# Designing a minibinder against a phosphoesterase

The target is a phosphoesterase, or possibly one domain of it: MKIGIVSDTHMMIKNMEKTIPYLKECDLIIHAGDNFTDSRYIHSMTNVGIIAVKGNCDFDAVEEEVVFEVANKTIFLCHGDKYGVKYGTNMLEKKATEVDADIVIFGHTHTPFREIKDGVLYINPGSTSLPRGVSYKSFVIMDIEEDDIKIEEIRI

The starting binder: QRKMTPEEALERLSVQQLPNYKSLEDLKEFAEKLKDLKFRYTSPDGEKVIFSLQDMVKYVEENQ

In silico complex, binder last:
Amino acid sequence: MKIGIVSDTHMMIKNMEKTIPYLKECDLIIHAGDNFTDSRYIHSMTNVGIIAVKGNCDFDAVEEEVVFEVANKTIFLCHGDKYGVKYGTNMLEKKATEVDADIVIFGHTHTPFREIKDGVLYINPGSTSLPRGVSYKSFVIMDIEEDDIKIEEIRI
Amino acid sequence: QRKMTPEEALERLSVQQLPNYKSLEDLKEFAEKLKDLKFRYTSPDGEKVIFSLQDMVKYVEENQ
């Protein structure tokens, strides 16, 4: 299963256009917020199913977080702003235990992040639009084959 | 502190994710492709409720 992961797109269509050739090849797209409405654009351009959450810059009446299962993995998706992700992953780690997550996907910092902590994979795809702490715009392609998880960071 | 029912959780998730799809037919197509995708809701008392994209399609069909 091939999953596209984007975040912090901030209504910058020119940047999102660069992701479309990769995302259209995915089975599922995940958008970690800022902005939730950018998921409509991405879906319209790819025809790929998308799961999205509200970010801190969003005013839509949508979920701030989602737990779902796909490819025998439990995924916790949030934007990260209410979990203090600018100061570390401690609050995300507590939530991951509460929901038995295998994978945690978040945004908010505009900074790519990938670590395994106590068997849980934490992913921030960075920002397609307004990177912080790195010189590149990015998103992620995740491939799940049985129990194998492969992560590719795509720089744009 | 009212407990949310499985039906209320399904409704909330359906309403919130539907605007990301062009139409009900579009959602049906992805529900066929992503049969193993399941949303999980955990109630305040720790009860876990699971629903699929097919459950969302059925909810939408039954409510317009």

All structures and binding effects described here are computed, not measured.

## The binder's loop and strands

What does Lys22Ala + Lys48Arg do to the starting binder, our initial reference?

Result: Predicted affinity holds steady, and the reference stays. Loop position 22 loses a hydrogen bond to the target's Asn47. In strand 2, position 48 trades a salt bridge with target Asp100 for a glancing touch on Glu98. Neither original contact appears essential.

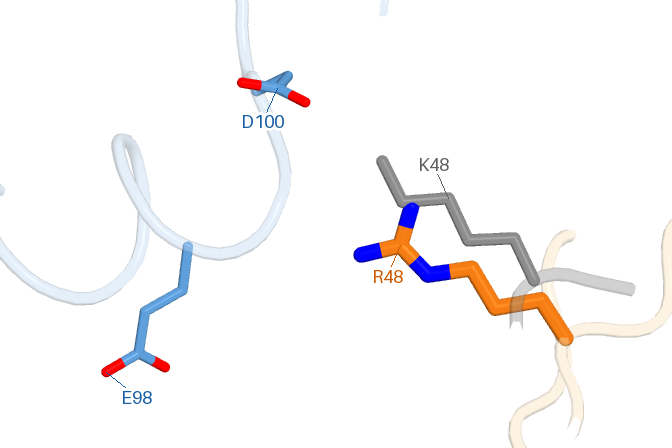
Lys48Arg near target Glu98 and Asp100, with the old side chain gray, the new one orange and target residues blue. These views use one predicted model apiece and draw its polar contacts as dashes; the text counts only contacts that most of the models share.

How does Lys38Tyr + Phe39Gln + Lys48Ile fare?

Result: This candidate is predicted to bind much worse, and cannot be placed reliably on the target. In the reference, Lys38 in strand 1 makes a backbone hydrogen bond with target Glu69, while Phe39 rests against Ile51, Val66 and Phe68. Putting polar glutamine on that hydrophobic patch is a plausible cause, though the changes are not tested separately.

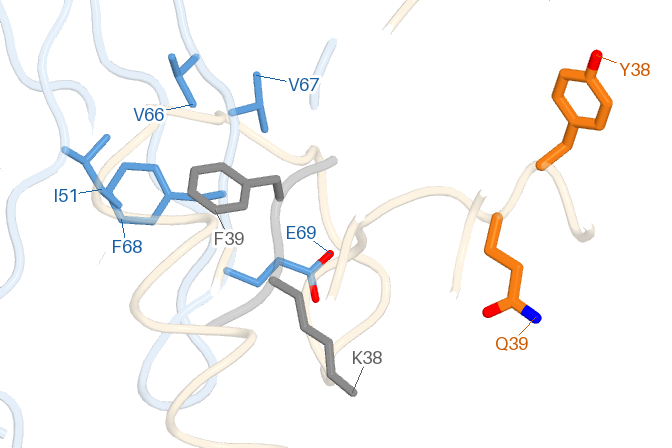
Phe39Gln and Lys38Tyr, laid onto the earlier pose, with target Ile51 and Val66 through Glu69.

What happens with Asn20Leu + Ile50Ser?

Result: The pair is predicted to strengthen binding and becomes the reference. At the end of helix 1, leucine gives up asparagine's hydrogen bond to target Ser39 and nestles against Phe36, Ser39 and Ile50, a largely nonpolar site that plausibly suits it. The binder's own position 50 only grazed target Glu69 and now has no lasting contact, but it may still contribute.

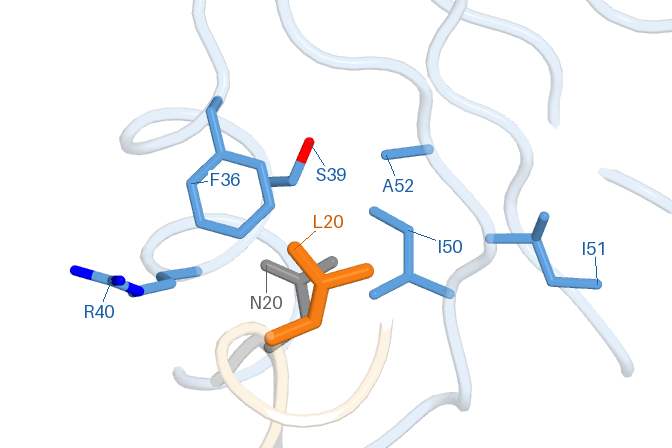
Asn20Leu among target Phe36, Ser39, Arg40 and Ile50 through Ala52.

What about Leu37Val + Phe39Val + Arg40Ser, in and just before strand 1?

Result: Predicted affinity falls sharply. Val37 keeps target Val70 but no longer reaches Leu28, Ile51 or Phe68, and Val39 only skims the surface. Ser40 preserves backbone pairing with target Val67 but loses the salt bridge to Glu69 and the hydrogen bond to Val99's backbone. Strand pairing alone seems insufficient when the side chains shrink.

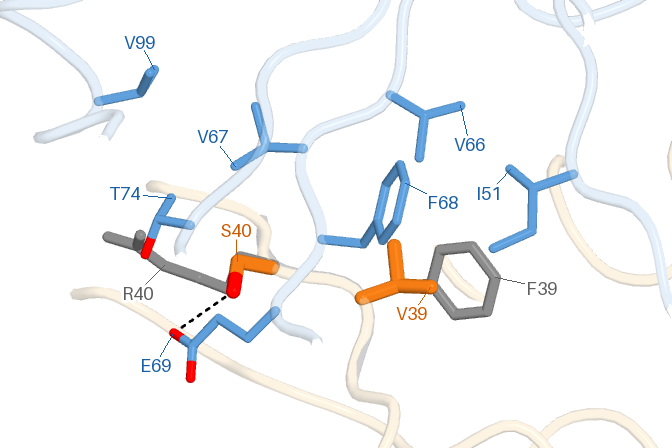
Arg40Ser and Phe39Val facing target Ile51, Val66 through Glu69, Thr74 and Val99.

## Around the binder's second helix

How does the binder respond to Tyr21Phe + Phe30Leu?

Result: It is predicted to bind worse. Without its hydroxyl, loop residue 21 cannot hydrogen-bond to the backbone of target Ile50, and its packing on His43 and Gly49 fades. In helix 2, Leu30 retains target Gly49 but loses Leu28. Either loss could matter.

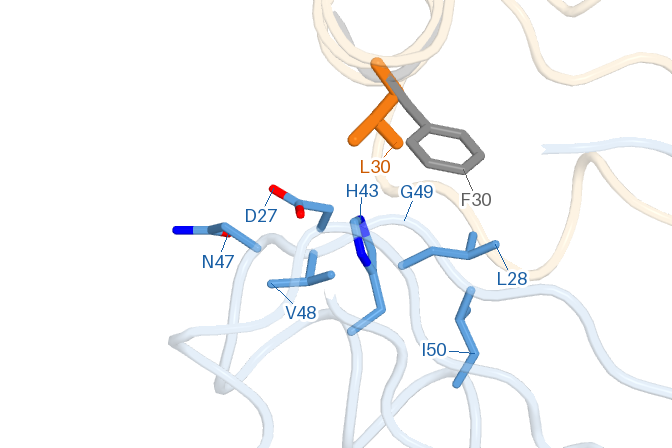
Phe30Leu near target Asp27, Leu28, His43 and Asn47 through Ile50.

What is the effect of Phe30Glu + Lys38Ser?

Result: These changes are predicted to weaken binding. Glu30 gains a hydrogen bond to the backbone of target Gly49 but loses Leu28, and the binder's Leu34 leaves target Met1 and Leu28. Ser38 keeps its backbone bond with target Glu69. The new polar contact may not repay the lost nonpolar packing.

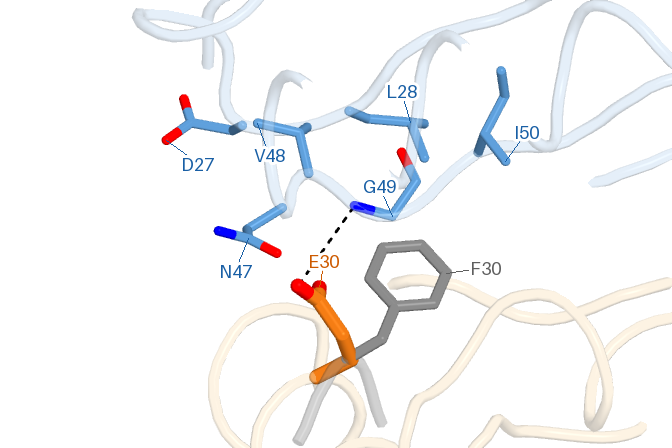
Phe30Glu beside target Asp27, Leu28 and Asn47 through Ile50.

Does Lys33Glu make a difference?

Result: Predicted affinity is essentially unchanged, so the reference stays. Neither side chain at this helix 2 position holds a lasting contact with the target, which probably explains why reversing the charge matters little.

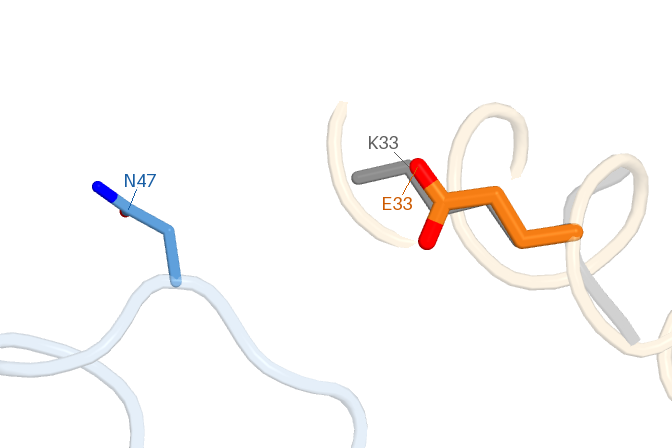
Lys33Glu with target Asn47.

## Helix 1 and its neighbours

Where does Leu20Val + Leu34Met lead?

Result: The candidate is predicted to bind about as well, and is not kept. Val20 still packs on target Phe36, Ser39 and Ile50, adding contact with Arg40 and a backbone hydrogen bond with Ile50. In the loop, Met34 covers target Met1 and Leu28 as leucine did. Both swaps preserve hydrophobic character, and nearby gains and losses may cancel.

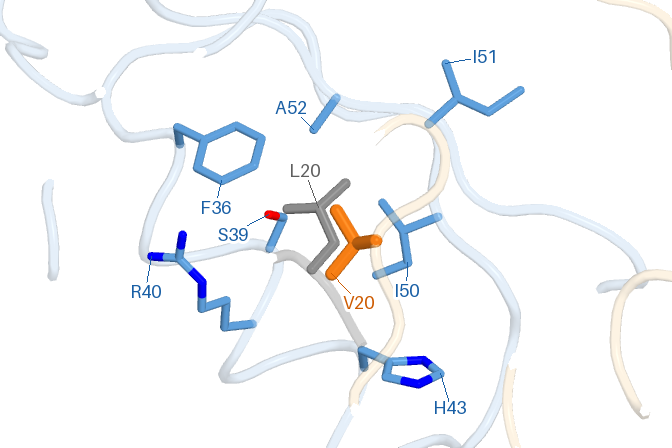
Leu20Val among target Phe36, Ser39, Arg40, His43 and Ile50 through Ala52.

What does Pro19Ala do on its own?

Result: Predicted affinity rises substantially, making this the reference. Residue 19 keeps its backbone hydrogen bond to target Arg40, while other binder residues adjust. Gln17 moves its hydrogen bond from the backbone of target Ala52 to that of Ile50, Tyr21 gains packing on Ile50, and Phe30 reaches His43 while leaving Leu28. Removing proline's rigid ring may let the end of helix 1 settle more comfortably.

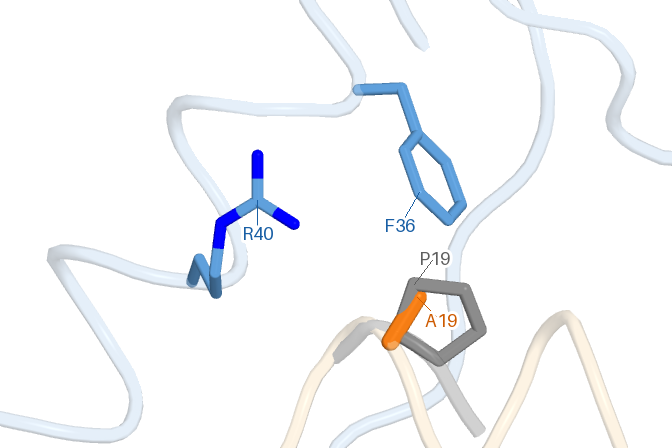
Pro19Ala beside target Phe36 and Arg40.

How does Ala9Arg + Phe30His + Lys38Arg compare?

Result: The trio is predicted to bind better and is carried forward as the reference. Where alanine had no lasting contact, Arg9 in helix 1 forms a salt bridge with target Glu63 and a hydrogen bond to Glu65's backbone. His30 keeps phenylalanine's packing on target His43 and Asn47 through Gly49, adding hydrogen bonds to Asn47 and Gly49's backbone. Arg38 retains the backbone bond with target Glu69. Positions 9 and 30 both offer plausible gains, but the credit cannot be divided.

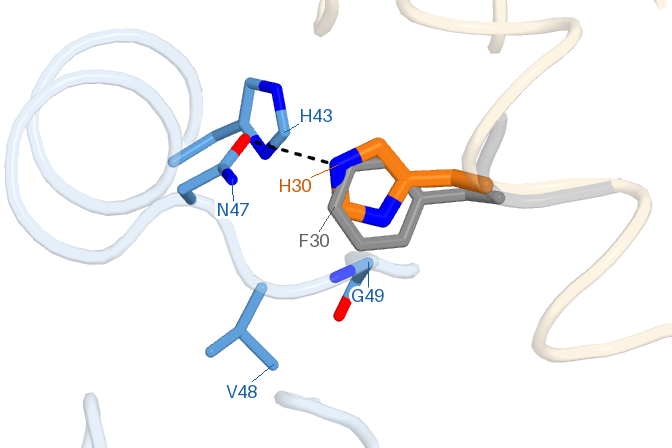
Phe30His against target His43, Asn47, Val48 and Gly49.

What comes of Arg12Ile + Leu20Ile + Leu34Val?

Result: Binding is predicted to weaken. Ile12 in helix 1 still touches target Glu63 but cannot form arginine's salt bridge. Ile20 gains target His43 while losing Ile50 and Ala52, and position 34 remains marginal. The missing charge and the shifted packing are both reasonable suspects.

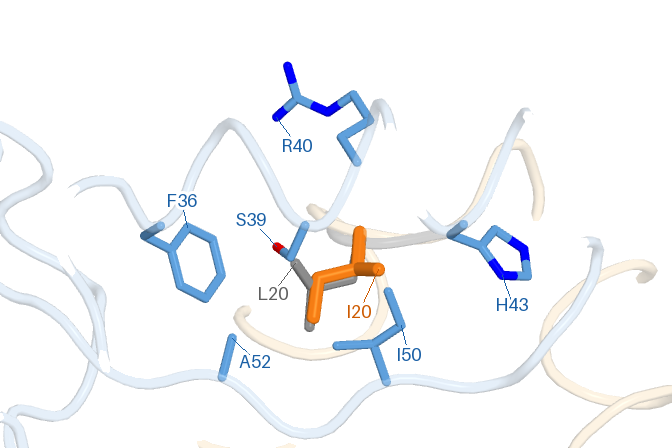
Leu20Ile with target Phe36, Ser39, Arg40, His43, Ile50 and Ala52.

How does Gln17Tyr + Asp26Glu turn out?

Result: Predicted affinity falls. Tyr17 in helix 1 packs on target Ile51 in place of glutamine's hydrogen bond to the Ile50 backbone, and the binder's Leu20 loses target Ala52. Glu26 in helix 2 preserves the hydrogen bond to target His43. That points tentatively to position 17, where a bulky ring may be a poor substitute for an amide.

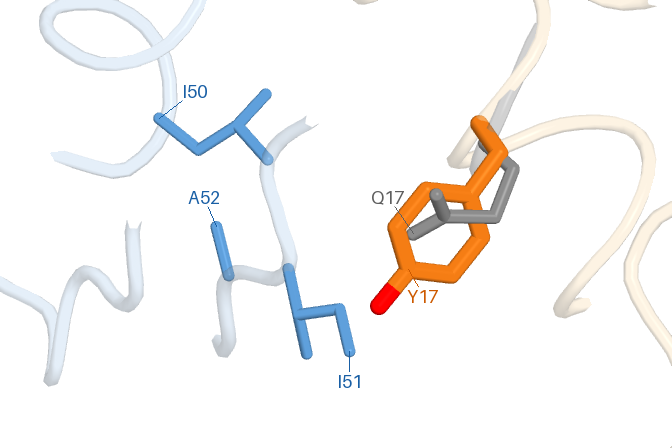
Gln17Tyr beside target Ile50, Ile51 and Ala52.

## Contacts with the target's glutamates

What does Arg40His do in strand 1?

Result: The candidate is predicted to bind about equally well, leaving the reference in place. His40 keeps the backbone pairing with target Val67, replaces the Glu69 salt bridge with a hydrogen bond and adds packing on Phe68. Bonds to target Thr74 and Val99 disappear, so arginine's full reach seems dispensable here.

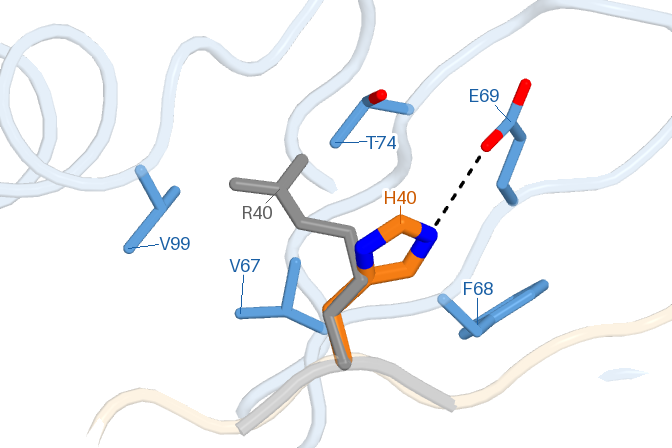
Arg40His with target Val67, Phe68, Glu69, Thr74 and Val99.

What follows from Arg9Glu + Lys22Tyr?

Result: This pair is predicted to bind worse. Glu9 puts a negative charge near target Glu63, where arginine made a salt bridge, and loses the bond to Glu65's backbone. Tyr22, replacing a lysine with only fleeting contacts, packs on and hydrogen-bonds to target Ser44. Repulsion and lost contacts at position 9 probably outweigh that gain.

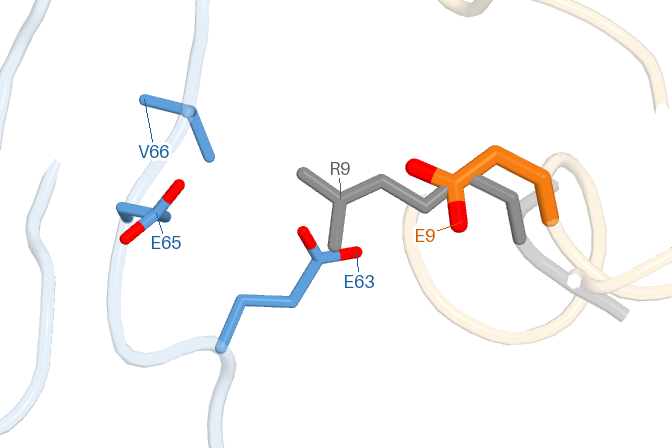
Arg9Glu near target Glu63, Glu65 and Val66.

And Arg9Trp + Leu13Lys, both in helix 1?

Result: A steep drop in affinity is predicted. Trp9 finds no stable partner, and Lys13 merely brushes target Ala61, where leucine brushed Glu63 and Val66. The binder's Arg12 also loses its salt bridge to target Glu63, and Gln16 loses Phe36. With neither arginine link left, this part of the helix appears poorly anchored.

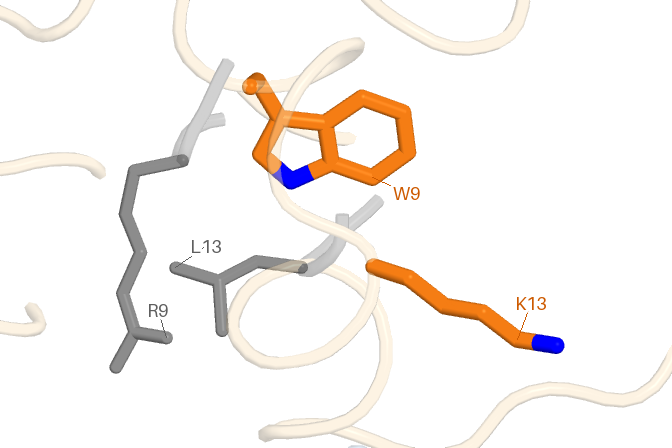
Arg9Trp and Leu13Lys, with the old binder laid onto the new pose and no target residue close enough to draw.

## Around the target's Phe36 and His43

What is the outcome of Ala19Ser + Leu20Phe?

Result: The changes are predicted to weaken binding. Ser19 keeps the backbone bond to target Arg40 but loses alanine's packing on Phe36, while Phe20 touches the same residues as leucine. Farther off, the binder's Arg9 and His30 lose their hydrogen bonds to the target backbone. A more polar residue 19 or a bulkier residue 20 may disturb the fit.

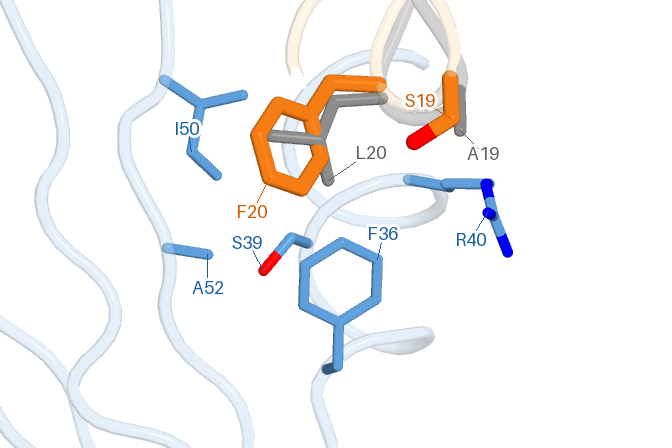
Leu20Phe and Ala19Ser near target Phe36, Ser39, Arg40, Ile50 and Ala52.

How does Asp26His + Leu34Met perform?

Result: It is predicted to bind far worse. His26 packs on target His43 without aspartate's hydrogen bond, and Met34 settles on target Leu28. The binder shifts position, breaking Arg9's salt bridge to target Glu63. Since Leu34Met was tolerated in an earlier combination, position 26 is the likelier cause, although the reference has since changed.

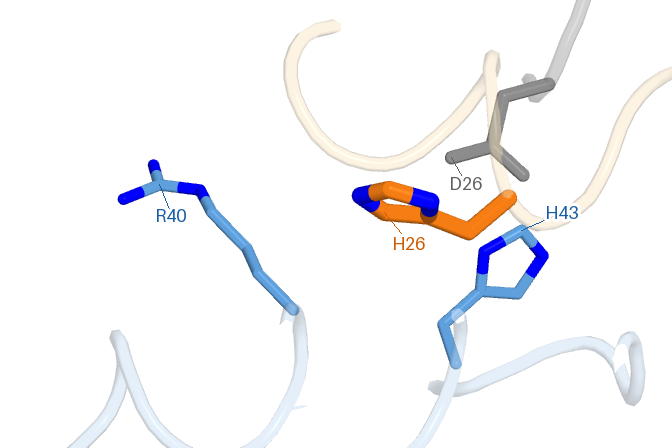
Asp26His near target Arg40 and His43, with the old binder laid onto the new pose.

What does Leu20Met do alone?

Result: Predicted affinity stays about level, and the reference is retained. Methionine covers target Phe36, Ser39, Ile50 and Ala52 as leucine does, and also reaches Ile51. A flexible hydrophobic chain of similar size seems to serve equally well.

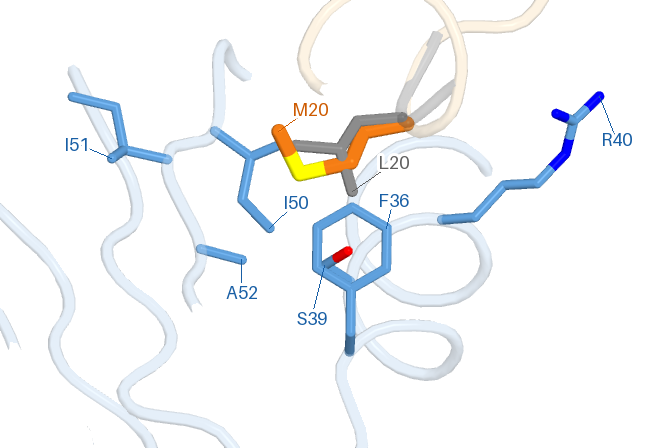
Leu20Met among target Phe36, Ser39, Arg40 and Ile50 through Ala52.

## What this target wants from a binder

The best design overall carries Ala9Arg + Pro19Ala + Asn20Leu + Phe30His + Lys38Arg + Ile50Ser. It has a confidently modelled interface and is predicted to bind much better than the starting binder.

Its sequence: QRKMTPEERLERLSVQQLALYKSLEDLKEHAEKLKDLRFRYTSPDGEKVSFSLQDMVKYVEENQ

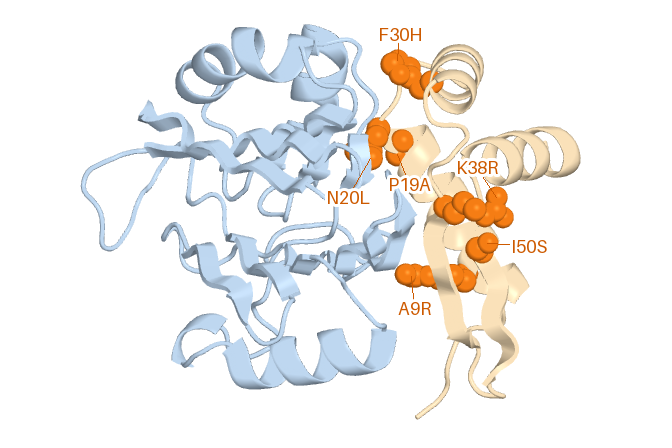
The final complex, with the target pale blue, the binder pale orange and side chains that differ from the start as orange spheres.

In the binder's helix 1, the predictions favor arginines at 9 and 12, facing target Glu63, and Gln17 bonded to the target backbone. They favor alanine over proline at 19, the clearest single gain, and a medium-sized hydrophobic residue such as leucine or methionine at 20, against target Phe36 and Ile50.

Around target His43 and Asn47 through Ile50, they favor side chains that hydrogen-bond: the binder's Tyr21, Asp26 and His30. Along the target strand from Val66 to Glu69, they favor backbone pairing supported by the binder's large hydrophobic Leu37 and Phe39, with arginine or histidine at 40 to engage target Glu69.

The changes to avoid, judging mostly from combinations, are negative charge or tryptophan at binder position 9, removing the charge at 12, rings at 17 or 26, losing the hydroxyl at 21, and small or polar replacements at 39.